User: A lone tyrosine marks one end of a helical, acid-rich site on my target, a DUF3077 domain-containing protein from an unclassified Pseudomonas. The binder is an antibody Fv.

Target: MNNDLPMKSTSSNIFNVRPGLSPEDALTNASELLASAVSMGYHGAFELVGAQRDKALGILQLVEMAQMLVDQTLEKQFPAA

Starting Fv: VH: QVQLQQPGTDLVKPGASVKLSCKASGYTFTKYDFHWVKQRPGQGLEWIGNISNQNGNINQNEKFKNKATLTVDKSSSTAYMHLSSLTSEDSAVYYCAIRYRKPLYWGQGTTLTVSS VL: DIVMTQSQKFMSTSVGDRVSVTCKASQNVGIRLAWYQQKPGQSPKALIYSLSLRASGVPDRFTGSGSGTDFTLTISDVQSEDLTEYFCEQSFQSPVTFGGGTKLEIK

How should I read the results?

Advisor: None of these antibodies has been made or assayed, so structures and binding effects alike are predictions. Numbering runs sequentially along each chain. Each variant is compared with the template, the best design so far.

User: Heavy-chain Tyr100 hydrogen-bonds to target Glu24 and touches Thr28 and Ala80. Heavy-chain Arg101 contacts target Glu24, Thr28, Leu74 and Phe78. Tag the Tyr100Trp plus Arg101Lys variant: better, worse or tie.

Advisor: Worse, by prediction. No reliable pose emerges, so the cause is unclear.

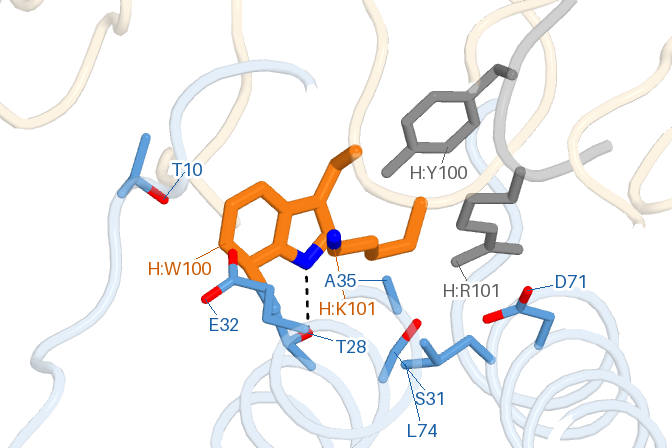
Heavy-chain Tyr100Trp and Arg101Lys near target Thr28 and Leu74, with old side chains gray, new ones orange and target residues blue. Here and below, any dashes link polar atoms that lie close in one sampled model; the discussion ignores those that don't recur across predictions.

User: Would you expect heavy-chain Tyr100Pro, which removes that same tyrosine, to loosen the hold?

Advisor: No, the predicted hold is about unchanged, though the pose is too uncertain to interpret. The template stays.

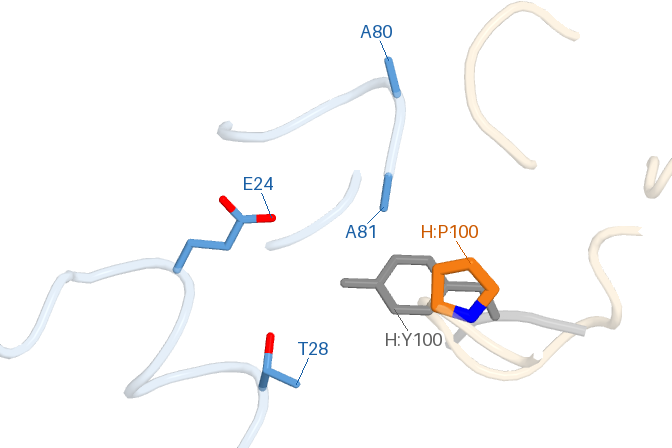
Heavy-chain Tyr100Pro with target Glu24, Thr28 and Ala80.

User: Heavy-chain Tyr105 rests on target Ala80, and light-chain Leu53 on Met68, Asp71 and Gln72. How does Tyr105His with Leu53Asn compare in affinity?

Advisor: Its predicted affinity falls short. Both mutations reduce nonpolar surface, but without a trustworthy pose that explanation is a guess.

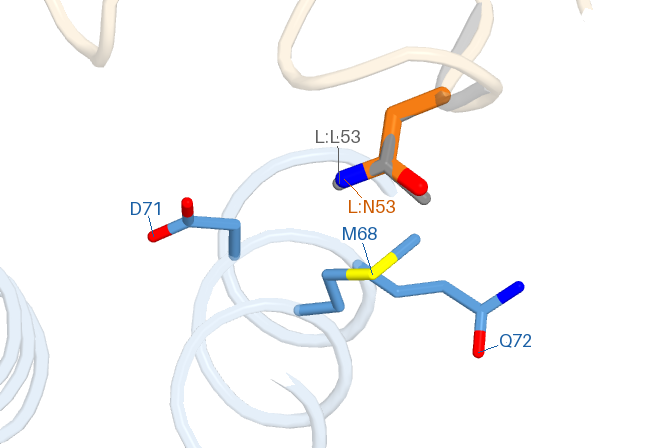
Light-chain Leu53Asn, laid onto the earlier pose, with target Met68, Asp71 and Gln72.

User: Light-chain Arg32 grazes target Ala35, and light-chain Phe92 lies against target Tyr42. Is Arg32Gln with Phe92Leu harmful or helpful?

Advisor: Helpful, the model suggests. Gln32 hydrogen-bonds to target Gln67, Leu92 keeps the Tyr42 contact, and the light-chain Ile31 backbone bonds to target Glu64. The shorter side chains may seat the loops better, though neither earns separate credit. This becomes the template.

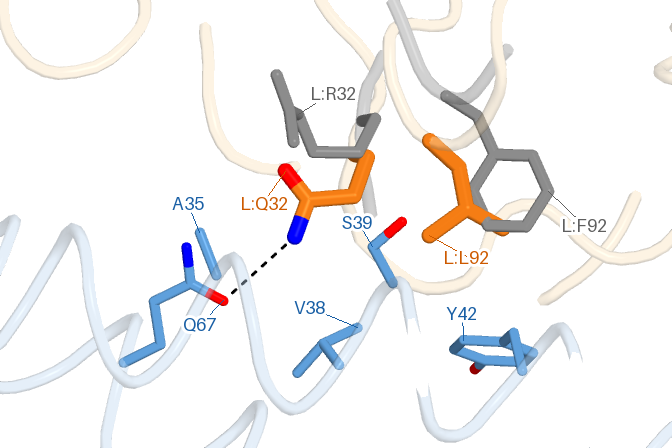
Light-chain Arg32Gln and Phe92Leu with target Tyr42 and Gln67.

User: Heavy-chain Tyr100 now touches target Ala80, and light-chain Ser50 hydrogen-bonds to target Asp71. Does Tyr100Leu with Ser50Val undermine the template?

Advisor: No, it is predicted to keep pace, so the template stands. Leu100 still meets Ala80, while Val50 trades the hydrogen bond for packing on target Met68, perhaps an even exchange.

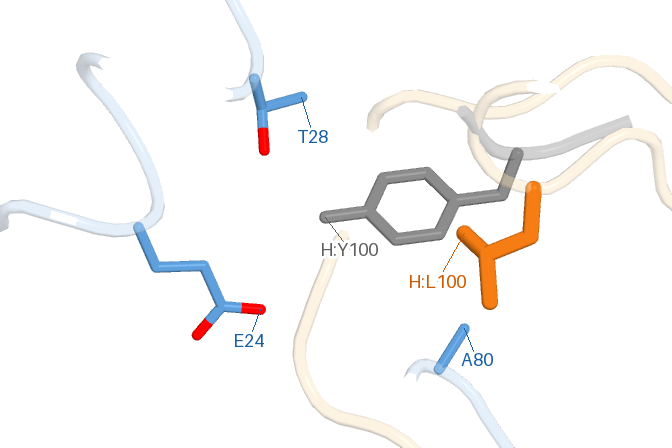
Heavy-chain Tyr100Leu with target Glu24, Thr28 and Ala80.

User: Heavy-chain Tyr32 has no lasting target contact. Is Tyr32Leu better, worse or a tie?

Advisor: A computed tie, and it is not kept. Leucine also stays clear of the target, which probably explains the indifference.

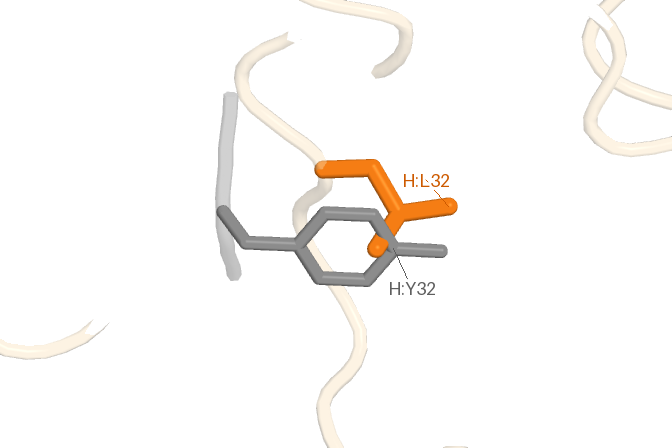
Heavy-chain Tyr32Leu, with no target residue close enough to draw.

User: Heavy-chain Pro103 also lacks a steady contact. Would Pro103Arg loosen the hold?

Advisor: No, it is expected to tighten it. Arg103 forms a salt bridge with target Glu75 and hydrogen-bonds to the Ala80 backbone. Its reach and positive charge seem to outweigh the loss of the bridge between heavy-chain Lys102 and target Asp71. It joins the template.

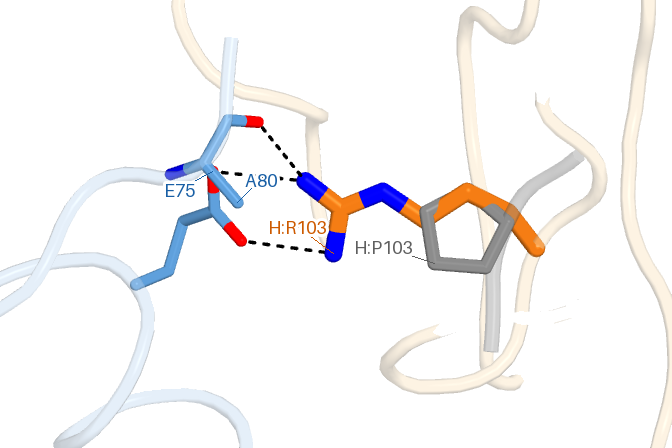
Heavy-chain Pro103Arg with target Glu75 and Ala80.

User: Light-chain Gly30 brushes target Tyr42 and Glu64. How does Gly30Gln compare?

Advisor: It trails the template in modelled affinity. Glutamine adds only a glancing contact with target Val38, while light-chain Ile31 and Leu92 lose their backbone hydrogen bonds to target Glu64 and Ser39. Glycine probably permits a loop shape that supports those bonds.

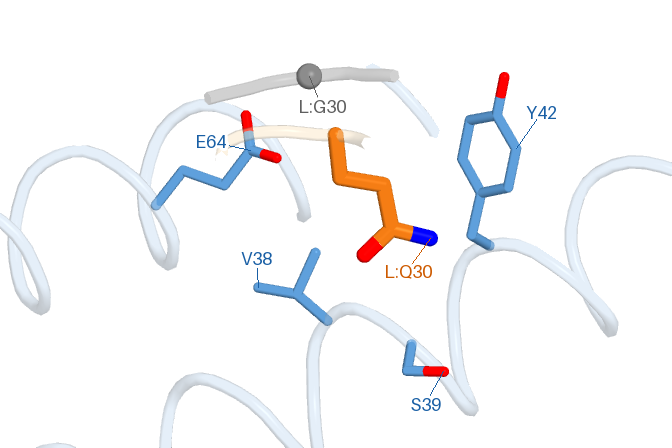
Light-chain Gly30Gln with target Val38, Ser39, Tyr42 and Glu64.

User: Light-chain Leu53 covers target Asp71 and Gln72, and light-chain Ala55 just reaches Glu75. Does Leu53Pro with Ala55Pro harm or help?

Advisor: It appears harmful in the prediction. Pro55 reaches target Ala81, but Pro53 makes no steady contact, and light-chain Ser56 loses a hydrogen bond to Glu75 while gaining contacts with target Ala80. Two rigid prolines may distort the loop.

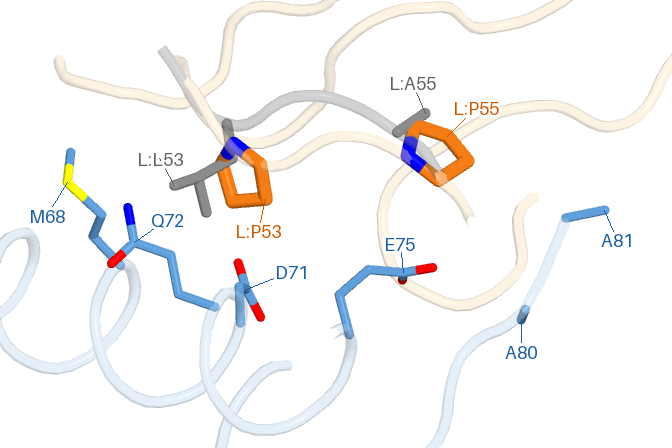
Light-chain Leu53Pro and Ala55Pro with target Asp71, Gln72, Glu75 and Ala81.

User: Heavy-chain Lys102 hydrogen-bonds to the side chain and backbone of target Ser31. Does Lys102Arg undermine the template?

Advisor: No, it is predicted to build on it. Arg102 leaves Ser31 to form a salt bridge with target Glu32 and lie against Ala35. Arginine's longer reach and broad charged tip plausibly suit this spot. It is carried forward.

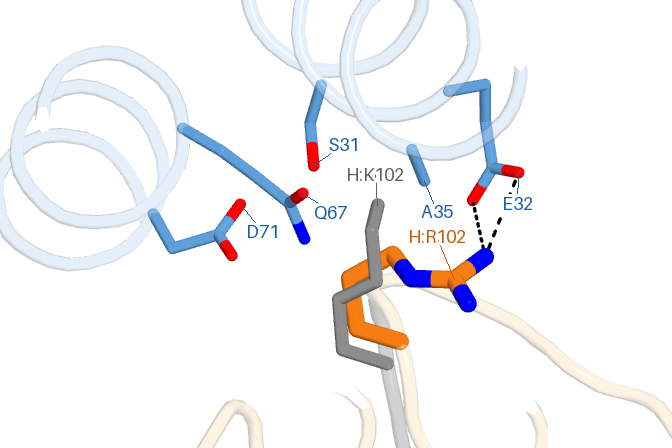
Heavy-chain Lys102Arg with target Ser31, Glu32 and Ala35.

User: Heavy-chain Arg103 holds target Glu75 and Ala80. Light-chain Tyr49 sits against target Asp71 and Glu75, hydrogen-bonding to the latter. Tag Arg103Asn with Tyr49Arg: better, worse or tie.

Advisor: Far worse, as computed. Asn103 loses both contacts. Arg49 bridges to Glu75 and bonds to the Asp71 backbone, but light-chain Ser56 and heavy-chain Tyr105 lose packing on the target's C-terminal tail. Supplying the charge from elsewhere apparently cannot replace the original pair.

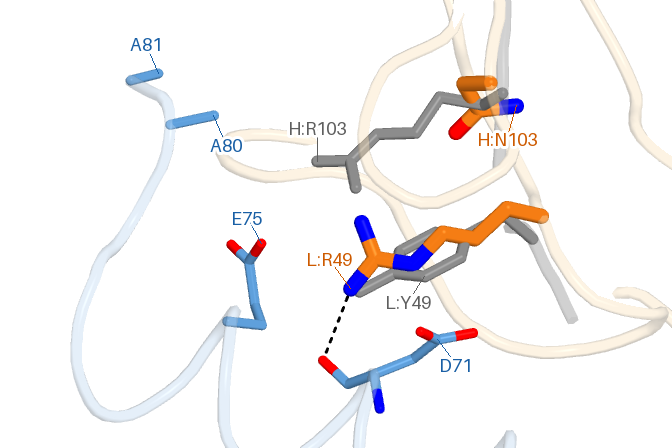
Heavy-chain Arg103Asn and light-chain Tyr49Arg with target Asp71, Glu75 and Ala80.

User: Light-chain Ser94 makes no persistent contact. Would you expect Ser94Pro to weaken the grip?

Advisor: No, the modelled grip is much the same. Proline also stays off the target, and a new hydrogen bond from light-chain Gln93 to the target Ser39 backbone seems to add little. The template remains.

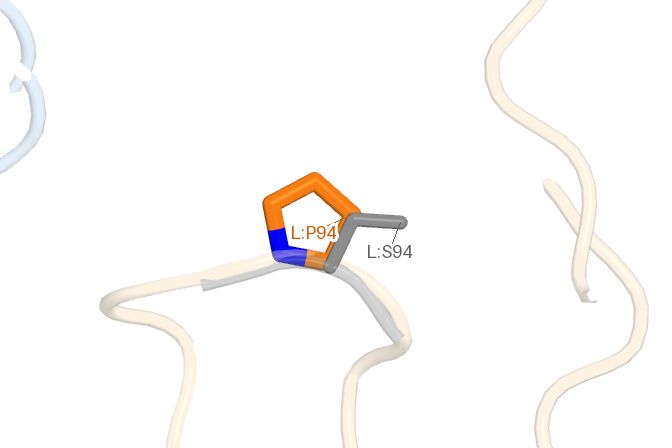
Light-chain Ser94Pro, with no target residue near enough to show.

User: Light-chain Asn28 leans on target Tyr42, and light-chain Ala55 skims Glu75 and Ala80. How does Asn28Val with Ala55Val compare?

Advisor: It outperforms the template in predicted affinity and replaces it. Val28 keeps the Tyr42 contact, and Val55 meets target Ala81. Small hydrophobic side chains likely suit the aromatic ring and the methyl group, although their separate contributions are unknown.

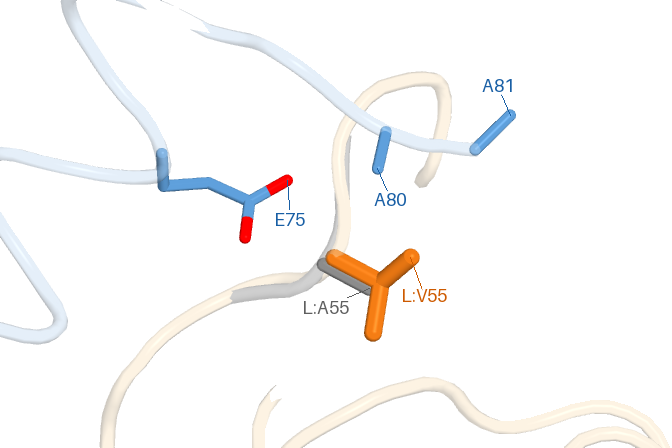
Light-chain Ala55Val with target Glu75, Ala80 and Ala81.

User: In this template heavy-chain Arg102 contacts just target Ala35, while Arg103 holds Glu75 and Ala80. Is Arg102Leu with Arg103Asn harmful or helpful?

Advisor: Very harmful, according to the prediction. Leu102 only skims the target, Asn103 makes no stable contact, and light-chain Gln32 loses its bond to target Gln67. Removing two positive charges from an acidic interface is the likely cost.

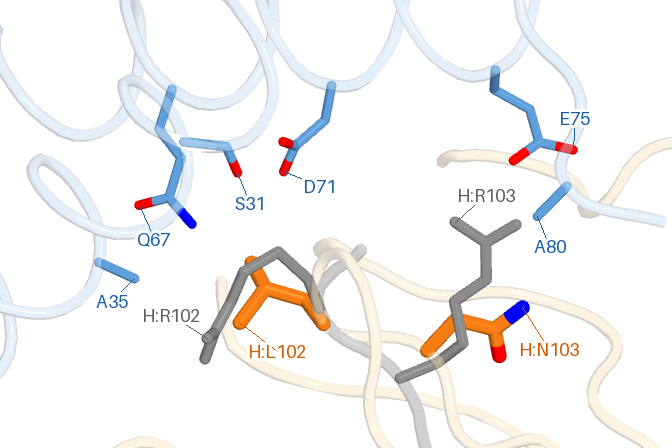
Heavy-chain Arg102Leu and Arg103Asn with target Ala35, Asp71, Glu75 and Ala80.

User: Does heavy-chain Arg103Phe, replacing that same partner of target Glu75 and Ala80, undermine the template?

Advisor: Yes, severely, in the model. Phenylalanine lies against Ala80 but offers neither the salt bridge nor the hydrogen bond, and packing on target Ala81 is lost too. This single mutation suggests that bulk cannot replace arginine's polar contacts.

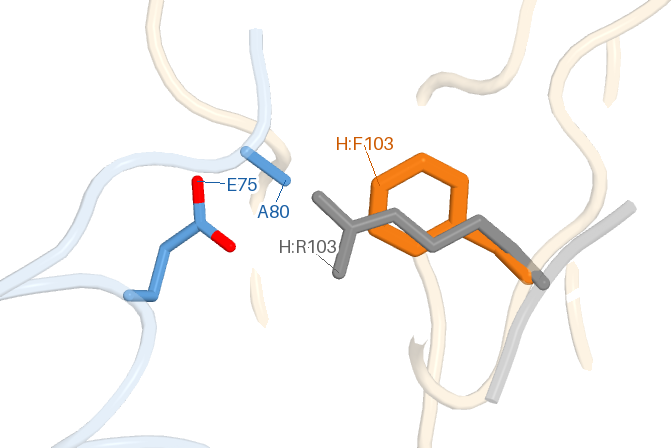
Heavy-chain Arg103Phe with target Glu75 and Ala80.

User: Light-chain Val55 rests on target Ala81. Is Val55Asp better, worse or a tie?

Advisor: Much worse, by prediction. Aspartate gives up that packing and puts a negative charge beside target Glu75, while heavy-chain Arg103 loses its bond to target Ala80. Charge repulsion is the probable cause.

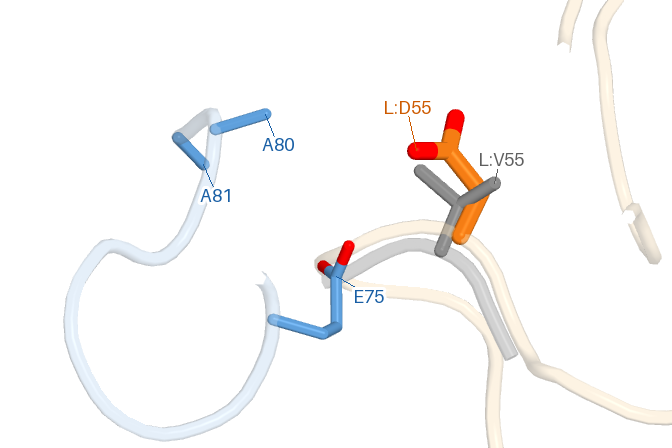
Light-chain Val55Asp with target Glu75, Ala80 and Ala81.

User: Which design comes out best?

Advisor: The one carrying heavy-chain Lys102Arg and Pro103Arg with light-chain Asn28Val, Arg32Gln, Ala55Val and Phe92Leu. It is predicted to bind far better than the starting Fv, with a confidently modelled interface.

Final Fv: VH: QVQLQQPGTDLVKPGASVKLSCKASGYTFTKYDFHWVKQRPGQGLEWIGNISNQNGNINQNEKFKNKATLTVDKSSSTAYMHLSSLTSEDSAVYYCAIRYRRRLYWGQGTTLTVSS VL: DIVMTQSQKFMSTSVGDRVSVTCKASQVVGIQLAWYQQKPGQSPKALIYSLSLRVSGVPDRFTGSGSGTDFTLTISDVQSEDLTEYFCEQSLQSPVTFGGGTKLEIK

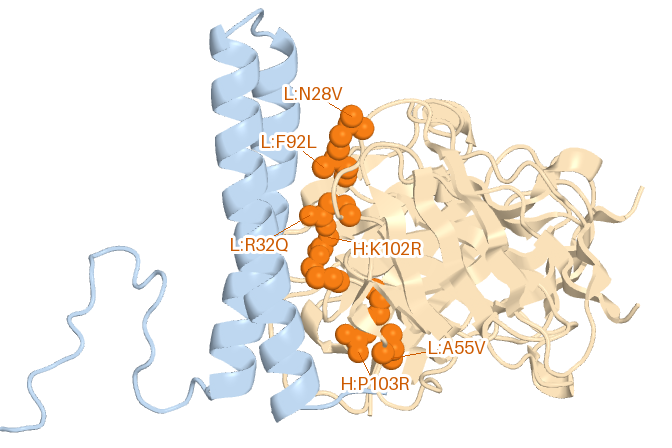
The final complex, with the target pale blue, the binder pale orange and the mutated side chains as orange spheres.

User: What does this target want from a binder?

Advisor: The predictions favor positive charge on the third heavy-chain loop. Arg103, pairing with target Glu75 and the Ala80 backbone, has the clearest support. Arginine also beats lysine at 102, although its bridge to target Glu32 does not persist, and Arg101 spans target Glu24 and Glu75.

On the light chain, they favor modest hydrophobic side chains: Val28 and Leu92 on target Tyr42, Leu53 over Asp71 and Gln72, and Val55 on Ala81. Light-chain Gln32 and Tyr49 supply hydrogen bonds to target Gln67 and Glu75. Most of these preferences rest on paired mutations, so they are less certain. Heavy-chain positions 32 and 100 and light-chain position 94 tolerate some change.

The predictions argue against a neutral residue at heavy-chain 103, an acid near target Glu75, glutamine in place of light-chain Gly30, and paired prolines at light-chain 53 and 55.